The target is a GNAT family acetyltransferase from Gammaproteobacteria.

Target sequence: MSQIPSVTIKPINWKETLPLRHKVLWPDKPVGFCLVDGDESAWHLGAYLDETMVGVASVFALGEQARLRKFAVDPEHQNKGIGSQMLTFIINALRQQGTVSTFWCDARESASAVYQRVGMKKYGERFFKGDIPYFKMSMSIK

Starting nanobody, numbered sequentially along the chain: QVQLVESGGGLVQAGGSLRLSCAASGSDFRYPYMGWYRQAPGKQRELVAAILIFDTIKYADSVKGRFTLSRDNAKNTVYLQMNSLKPEDTAVYYCNVFWYESYWGQGTQVTVSS

In silico complex, binder last:
């Protein structure tokens, strides 16, 4: 039997990203802090268990590069493979479209394992956003 | 289940115009991939035009400059404006959406007379 819950991934509009972005990434900030320049033209996804959104991701195209931003899984559902399912879905969709050659993000160093499991690799030097260490991570889309 | 309702086909003289529409129902989300394929008798189904996940529109070479694909996200509907129609555009036109799996409409006939 599978020990990883299977989520349903749906395309969502940018407004639907805000509750989970706020809850997970910046719970102590106003909801407006959770906006991202270019949200209205980006590709947004929600991962659902039944009717409950438990994960959110946003993908932005610039030239032949696709950037993952504001990737978040509800803390009550973390470490259950939901993040990997979302990333795998995104990578497969980007390959199928054939319009981008690179998928990348700024990844917290502490969370780099989920990105590495789907084939992303660190590149460049470690950097900081506040006190939190990050790496750029990328993979080729072919 | 997802249902695709196509309309707008018919008979038209060469040089004329038609507008096809396809409304998707039975889904609780807007499909990022929506498009049109066509199949003439004895030929394979071929892509005509599609909207891709970053709103990039792809056209077959044979229709570029004559056909325009657009959508209304509020209605989950895609439109194909076909101008300067030629007899070679005669085919059954099928709406297609994709998310996890493909769904197809039943097709609408377009006939272009010389």
């Amino acid at each position: 039997m599978s020990q990883i819950p299977s989520v349903t991934i749906k395309p969502i509009n940018w407004k639907e990203t805000l509750p989970l972005r706020h809850k997970v990434l910046w719970p102590d900030k106003p909801v407006g802090f959770c906006l991202v320049d270019g949200d209205e033209s980006a590709w947004h996804l929600g991962a659902y268990l039944d009717e409950t959104m438990v994960g959110v991701a946003s993908v932005f195209a610039l030239g032949e590069q696709a950037r993952l931003r504001k990737f978040a899984v509800d803390p009550e559902h973390q470490n259950k493979g939901i993040g990997s399912q979302m990333l795998t879905f995104i990578i497969n969709a980007l390959r199928q479209q054939g319009t981008v050659s690179t998928f990348w993000c700024d990844a917290r160093e502490s969370a780099s394992a989920v990105y590495q499991r789907v084939g992303m690799k660190k590149y460049g030097e470690r950097f900081f956003k506040g006190d939190i260490p990050y790496f750029k991570m990328s993979m080729s889309i072919k | 289940q997802v249902q695709l309702v196509e309309s707008g086909g018919g008979l038209v003289q060469a040089g004329g115009s038609l507008r096809l529409s396809c409304a998707a129902s039975g889904s609780d989300f807007r499909y990022p991939y929506m498009g049109w394929y066509r199949q003439a008798p004895g030929k394979q189904r071929e892509l005509v035009a599609a909207i891709l996940i970053f709103d990039t529109i792809k056209y077959a070479d044979s229709v570029k400059g004559r056909f325009t694909l657009s959508r209304d996200n509020a209605k989950n509907t895609v439109y194909l404006q076909m101008n300067s129609l030629k007899p070679e555009d005669t085919a059954v036109y099928y709406c297609n959406v994709f998310w996890y799996e493909s769904y197809w409409g039943q097709g609408t006939q377009v006939t272009v007379s010389s």

All structures and binding changes here are computational predictions, and none has been confirmed by measurement.

With P32→N in CDR1, the binder is predicted to hold the target far less firmly. The original proline rests against target P11, ring against ring. The asparagine variant cannot be placed on the target reliably, so there are no new contacts to compare. Proline both restricts the backbone and offers a nonpolar face, and losing either property could matter. The starting design remains the running best.

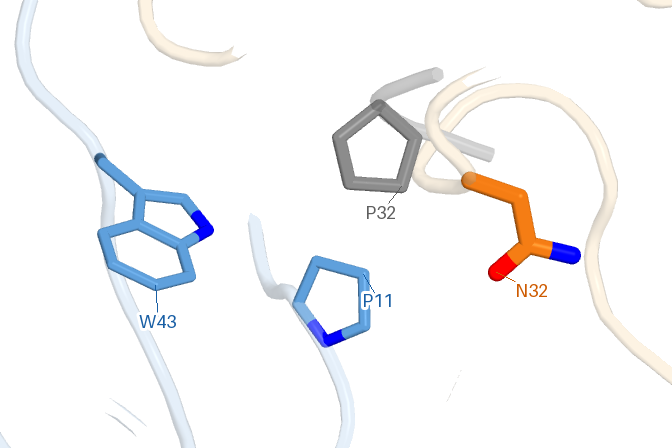
Binder P32→N beside target P11 and W43, with the old side chain in gray, the new one in orange and target residues in blue. Only one of the repeated predictions is pictured each time, with dashes for its possible hydrogen bonds; a bond that most other predictions lack is treated as absent in the text.

It seems from the modelling that Y33→I, one step further along CDR1, is favorable to binding. The tyrosine only grazes target Q97, whereas isoleucine settles against both Q96 and Q97 on a target helix. The surroundings shift too: binder P32 moves from target P11 to W43, binder I53 picks up target A93, and binder F98 reaches target N92. In exchange, binder F54 loses touch with target L94, and binder W99 gives up its hydrogen bond to the backbone of target I9. A smaller aliphatic side chain may let the binder sit more comfortably on the helix. This mutation is carried forward.

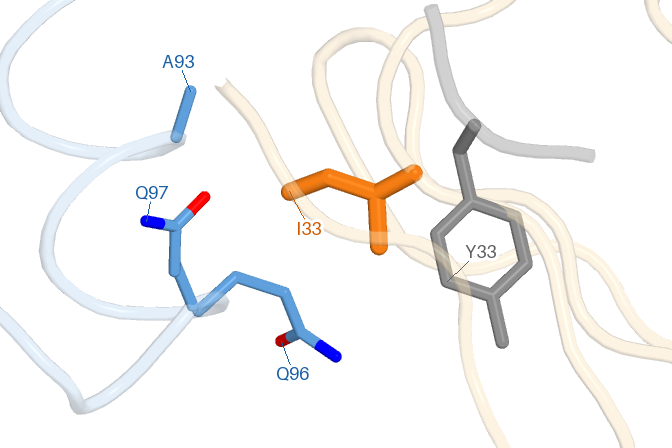
Binder Y33→I with target A93, Q96 and Q97.

The predicted interaction between the target and the I33→H variant suffers. Histidine keeps no stable contact where isoleucine lay against target Q96 and Q97. The recently gained contacts of binder P32 with target W43 and binder F98 with target N92 also disappear. A flat, polar ring is probably a poorer match for the methylene groups of those glutamines, and I33 stays.

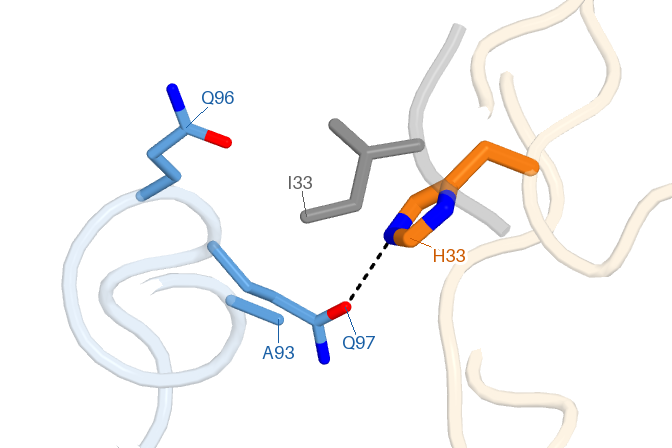
Binder I33→H next to target A93, Q96 and Q97.

The next candidate, I53→P in CDR2, is expected to bind much more weakly than the running best. Binder I53 touches target W43, A93 and Q97, and its backbone forms a hydrogen bond to Q97. Proline yields no trustworthy model of the complex. It has a shorter reach, lacks a backbone NH and constrains the loop, so it could disturb both the packing and the hydrogen bond.

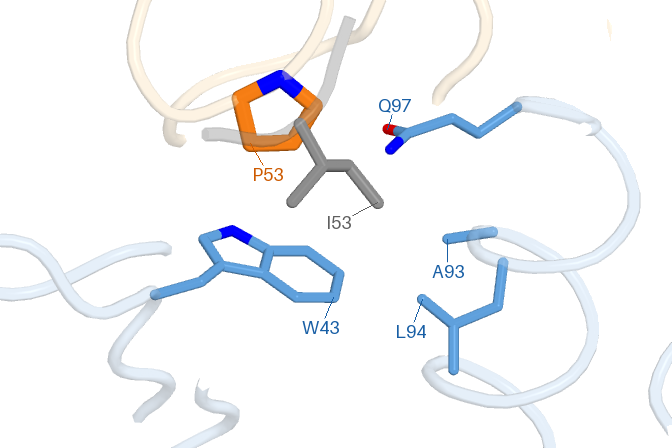
Binder I53→P, with the variant overlaid on the earlier design's pose, among target W43, A93, L94 and Q97.

If Y100→R is applied to the binder's CDR3, binding is predicted to drop sharply. The tyrosine hydrogen-bonds to the backbone of target I9, on a strand, and lies against target I9 and F89. With arginine, the binding mode becomes uncertain. Arginine can donate hydrogen bonds as well, but a flexible, charged chain is presumably a poor substitute for a ring on this hydrophobic patch. Y100 is kept.

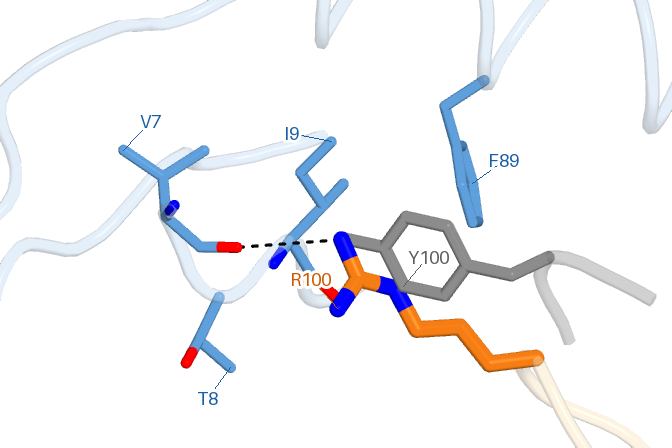
Binder Y100→R with target V7, T8, I9 and F89.

Variant S102→N, also in CDR3, is predicted to enhance affinity. Serine hardly reaches target Q96, while the longer asparagine forms a hydrogen bond with it. Amides make natural partners because each can both donate and accept. Binder W99 stops touching target I9, but the new bond appears to outweigh that loss. The running best now carries I33 and N102.

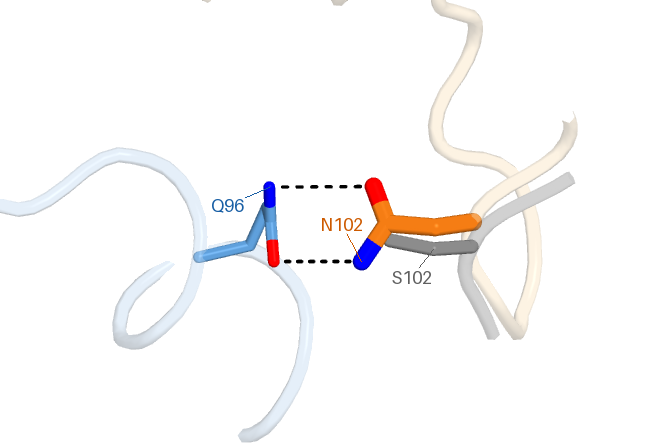
Binder S102→N beside target Q96.

With W99→Y in CDR3, the modelled binder holds the target more firmly. Tryptophan spreads over target K10, P11 and F89. Tyrosine keeps only the F89 contact, but it restores the hydrogen bond from this position to the backbone of target I9. Elsewhere, binder I53 gains target L94 and binder I33 renews its packing against target Q96 and Q97, while binder Y100 loses its packing against target I9. A well-placed hydrogen bond and better seating on the helix may be worth more than the larger ring's coverage. Y99 joins I33 and N102 in the running best.

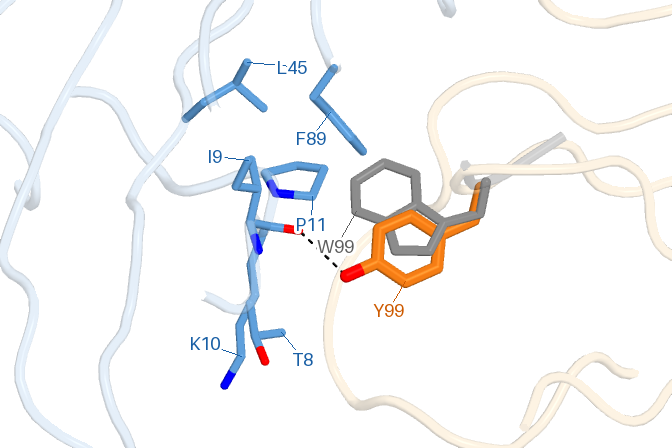
Binder W99→Y among target T8, I9, K10, P11, L45 and F89.

Placed in the running best, F54→I seems strongly unfavorable to computed binding. This CDR2 phenylalanine sits on a hydrophobic surface formed by the target's strand residues W43, V59, F60 and A61. No dependable arrangement emerges for the isoleucine variant. Since isoleucine is hydrophobic too, the result suggests that the site needs the reach or flat shape of the ring.

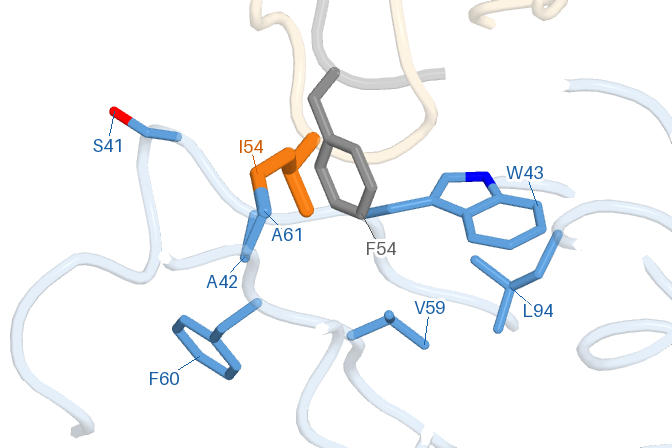
Binder F54→I with target S41, A42, W43, V59, F60, A61 and L94.

The interaction between the target and the I53→Y variant is predicted to suffer badly. By now binder I53 is nestled among target W43, A93, L94 and Q97, with its backbone still hydrogen-bonded to Q97. The tyrosine variant has no convincing placement, possibly because the ring is too bulky for that space. Together with the proline result, this points to a position that is particular about shape.

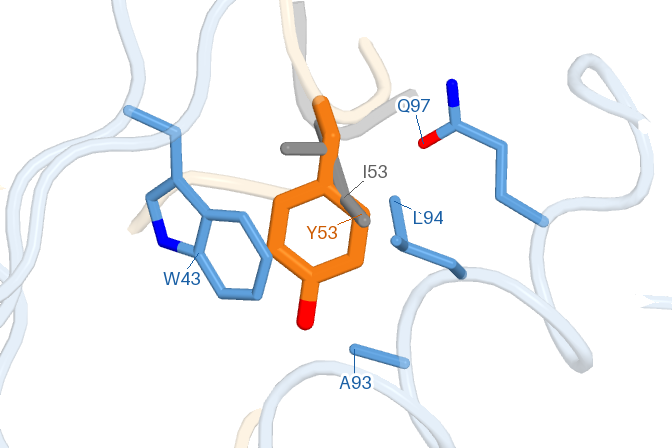
Binder I53→Y among target W43, A93, L94 and Q97.

Evaluated again, now alongside I33, Y99 and N102, P32→N gives a binder expected to bind far more weakly than the running best. This time there are contacts to inspect. Proline leans on target W43, but asparagine merely brushes target P11. Binder Y31 moves onto target P11, binder F29 comes away from target K10 and P11, and binder I53 loses target A93. The spread of these changes suggests that proline holds CDR1 in shape, which would also fit the earlier result.

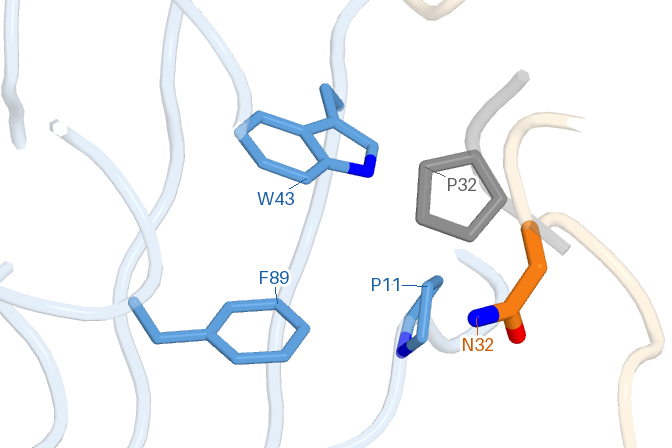
Binder P32→N with target P11, W43 and F89.

If R30→Y is applied to CDR1, predicted binding goes down. Arginine scarcely meets target P11, whereas tyrosine lies against target K10, P11, W43, L45 and F89 and hydrogen-bonds to W43. Binder P32 trades target W43 for F89 and A93, and binder Y100 gains target T88, but binder F29 loses its hold on target K10 and P11. The new ring seems to take over surface that its neighbors were already using, and that rearrangement may cost more than it returns. A residue can look well connected while the design as a whole does worse, so R30 stays.

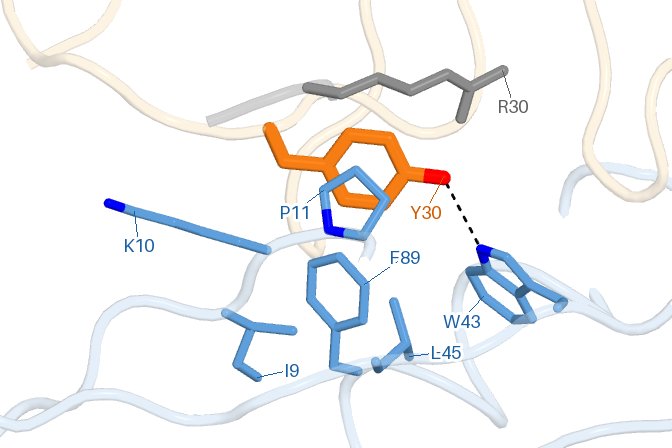
Binder R30→Y, with the old binder overlaid on the new pose, among target I9, K10, P11, W43, L45 and F89.

Variant L52→H, in CDR2, comes out as affinity-lowering in the prediction. Both leucine and histidine rest against target Q97, and nothing changes elsewhere, so the contacts do not explain the difference. Partly burying a polar ring may carry a cost that leucine avoids.

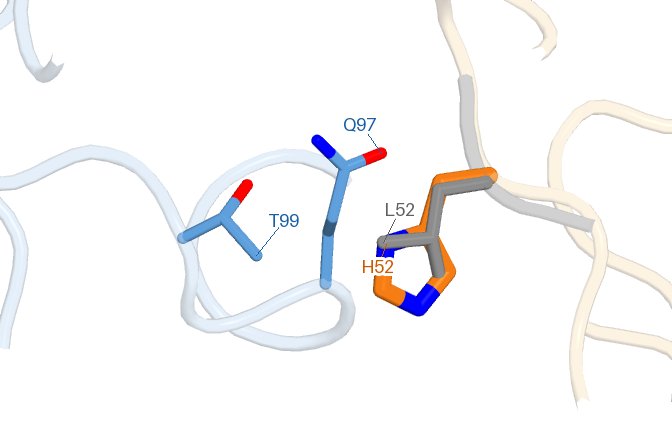
Binder L52→H beside target Q97 and T99.

With Y100→F, the binder is expected to hold the target less firmly. This mutation removes only the hydroxyl, and the hydrogen bond to the backbone of target I9 goes with it. The ring still touches target F89 and now packs against I9. Packing also appears between binder F29 and target T8, binder P32 and target F89, and binder Y99 and target I9. These gains do not make up the loss, which argues that the hydrogen bond is an important part of what binder Y100 contributes.

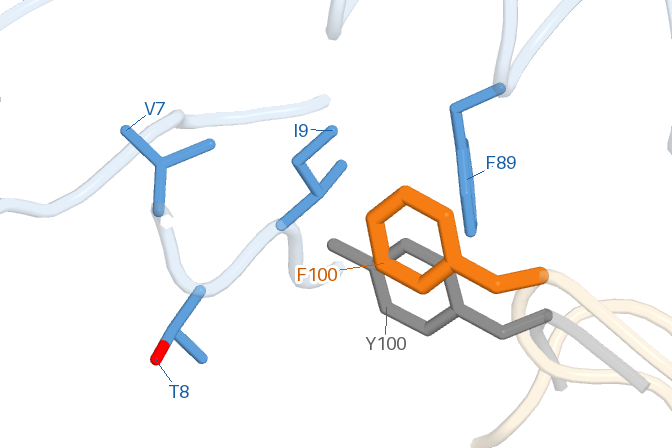
Binder Y100→F next to target V7, T8, I9 and F89.

It seems that I33→Y, which puts the starting residue back into the running best, is unfavorable to predicted binding. In this setting tyrosine contacts target Q96 and Q97 just as isoleucine does, so the contacts alone cannot account for the result. The preference for isoleucine holds in both backgrounds, and it may reflect how well the side chain fits more than which residues it reaches.

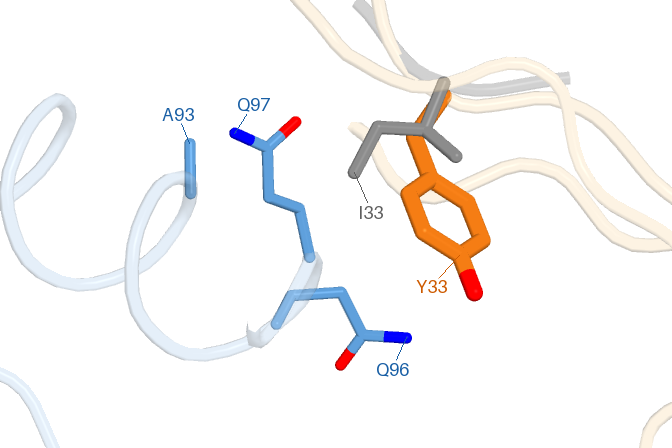
Binder I33→Y with target A93, Q96 and Q97.

The computed interaction between the target and the I33→P variant suffers severely. Where isoleucine sits against target Q96 and Q97, proline leaves the complex too uncertain to interpret. A second proline directly after binder P32 could distort the backbone where CDR1 runs into the framework strand.

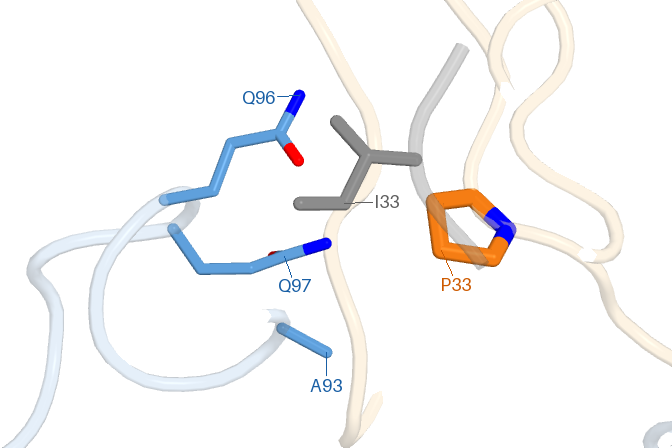
Binder I33→P near target A93, Q96 and Q97.

The I33→L candidate is predicted to bind about as strongly as the running best. Leucine keeps the contacts with target Q96 and Q97. It has the same size and nonpolar character as isoleucine but branches at a different carbon, so the exact branching appears to matter little here. With no clear gain, I33 is retained.

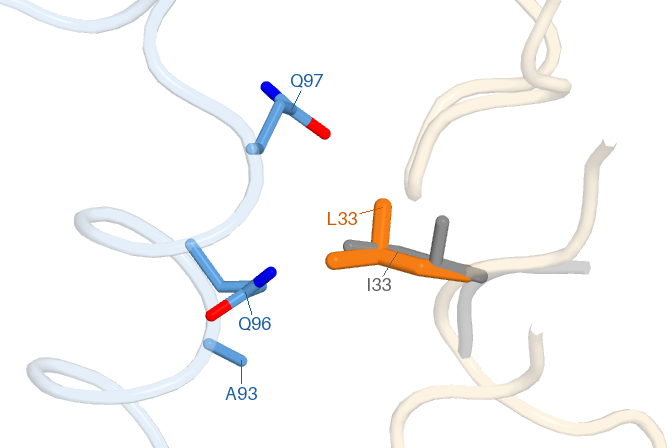
Binder I33→L alongside target A93, Q96 and Q97.

If F54→S is applied to the binder, binding is expected to fall steeply. The ring that covers target W43, V59, F60 and A61 gives way to a small polar group, and no reliable bound structure results. Serine probably leaves that hydrophobic surface uncovered, consistent with the need for a large, flat side chain suggested by F54→I.

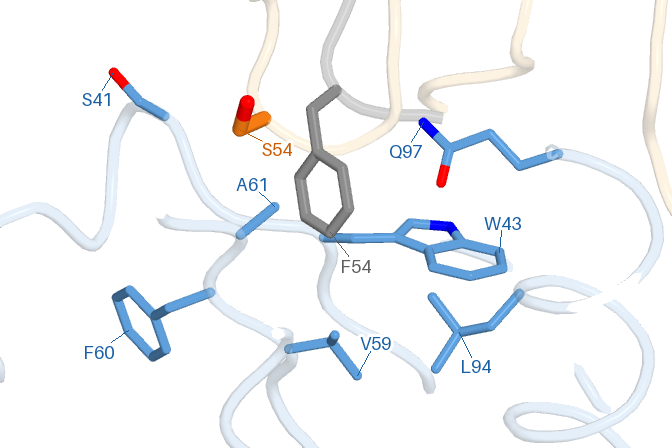
Binder F54→S with target S41, W43, V59, F60, A61, L94 and Q97.

The best design overall combines Y33→I, W99→Y and S102→N. It is predicted to bind far better than the starting nanobody, and its interface is modelled with confidence.

Final sequence: QVQLVESGGGLVQAGGSLRLSCAASGSDFRYPIMGWYRQAPGKQRELVAAILIFDTIKYADSVKGRFTLSRDNAKNTVYLQMNSLKPEDTAVYYCNVFYYENYWGQGTQVTVSS

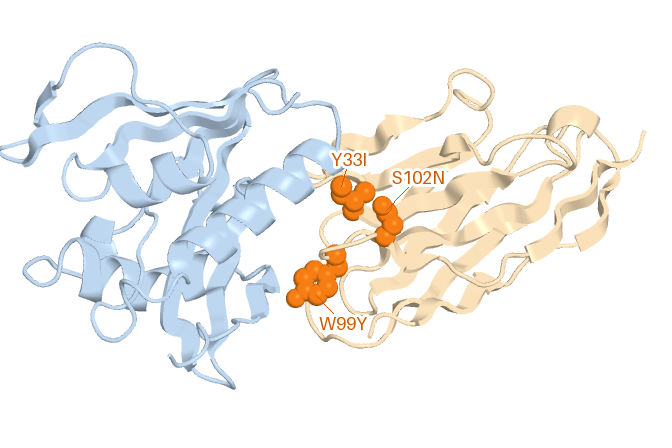
The whole final complex, with the target in pale blue, the binder in pale orange and the side chains that differ from the start as orange spheres.

For this target, the predictions favor a hydrophobic CDR2 with closely matched shapes. Binder F54 lays an aromatic ring on target W43, V59, F60 and A61. Binder I53 fits a branched aliphatic chain between target W43 and the helix residues A93, L94 and Q97, while its backbone hydrogen-bonds to Q97. Along the same helix, medium aliphatic side chains do best among those tried: leucine at binder 52 against target Q97, and isoleucine or leucine at binder 33 against target Q96 and Q97. Proline is favored at binder 32, where it touches target W43 and may help keep binder F29 on target K10 and P11.

In CDR3, the predictions favor side chains that can make specific hydrogen bonds. Tyrosines at binder 99 and 100 each bond to the backbone of target I9 while resting on target F89, and asparagine at binder 102 bonds to target Q96. Binder F98 adds packing against target N92, A93 and Q96, although, like binder F29, it is never mutated, so its importance is untested.

The largest predicted losses come from asparagine at binder 32, proline at 33 or 53, tyrosine at 53, isoleucine or serine at 54, and arginine at 100. Smaller but clear losses argue against histidine at binder 33 or 52, tyrosine at 33, and removing the hydroxyl at 100. The predictions also disfavor tyrosine at binder 30, where the added contacts come at the expense of its neighbors' existing ones.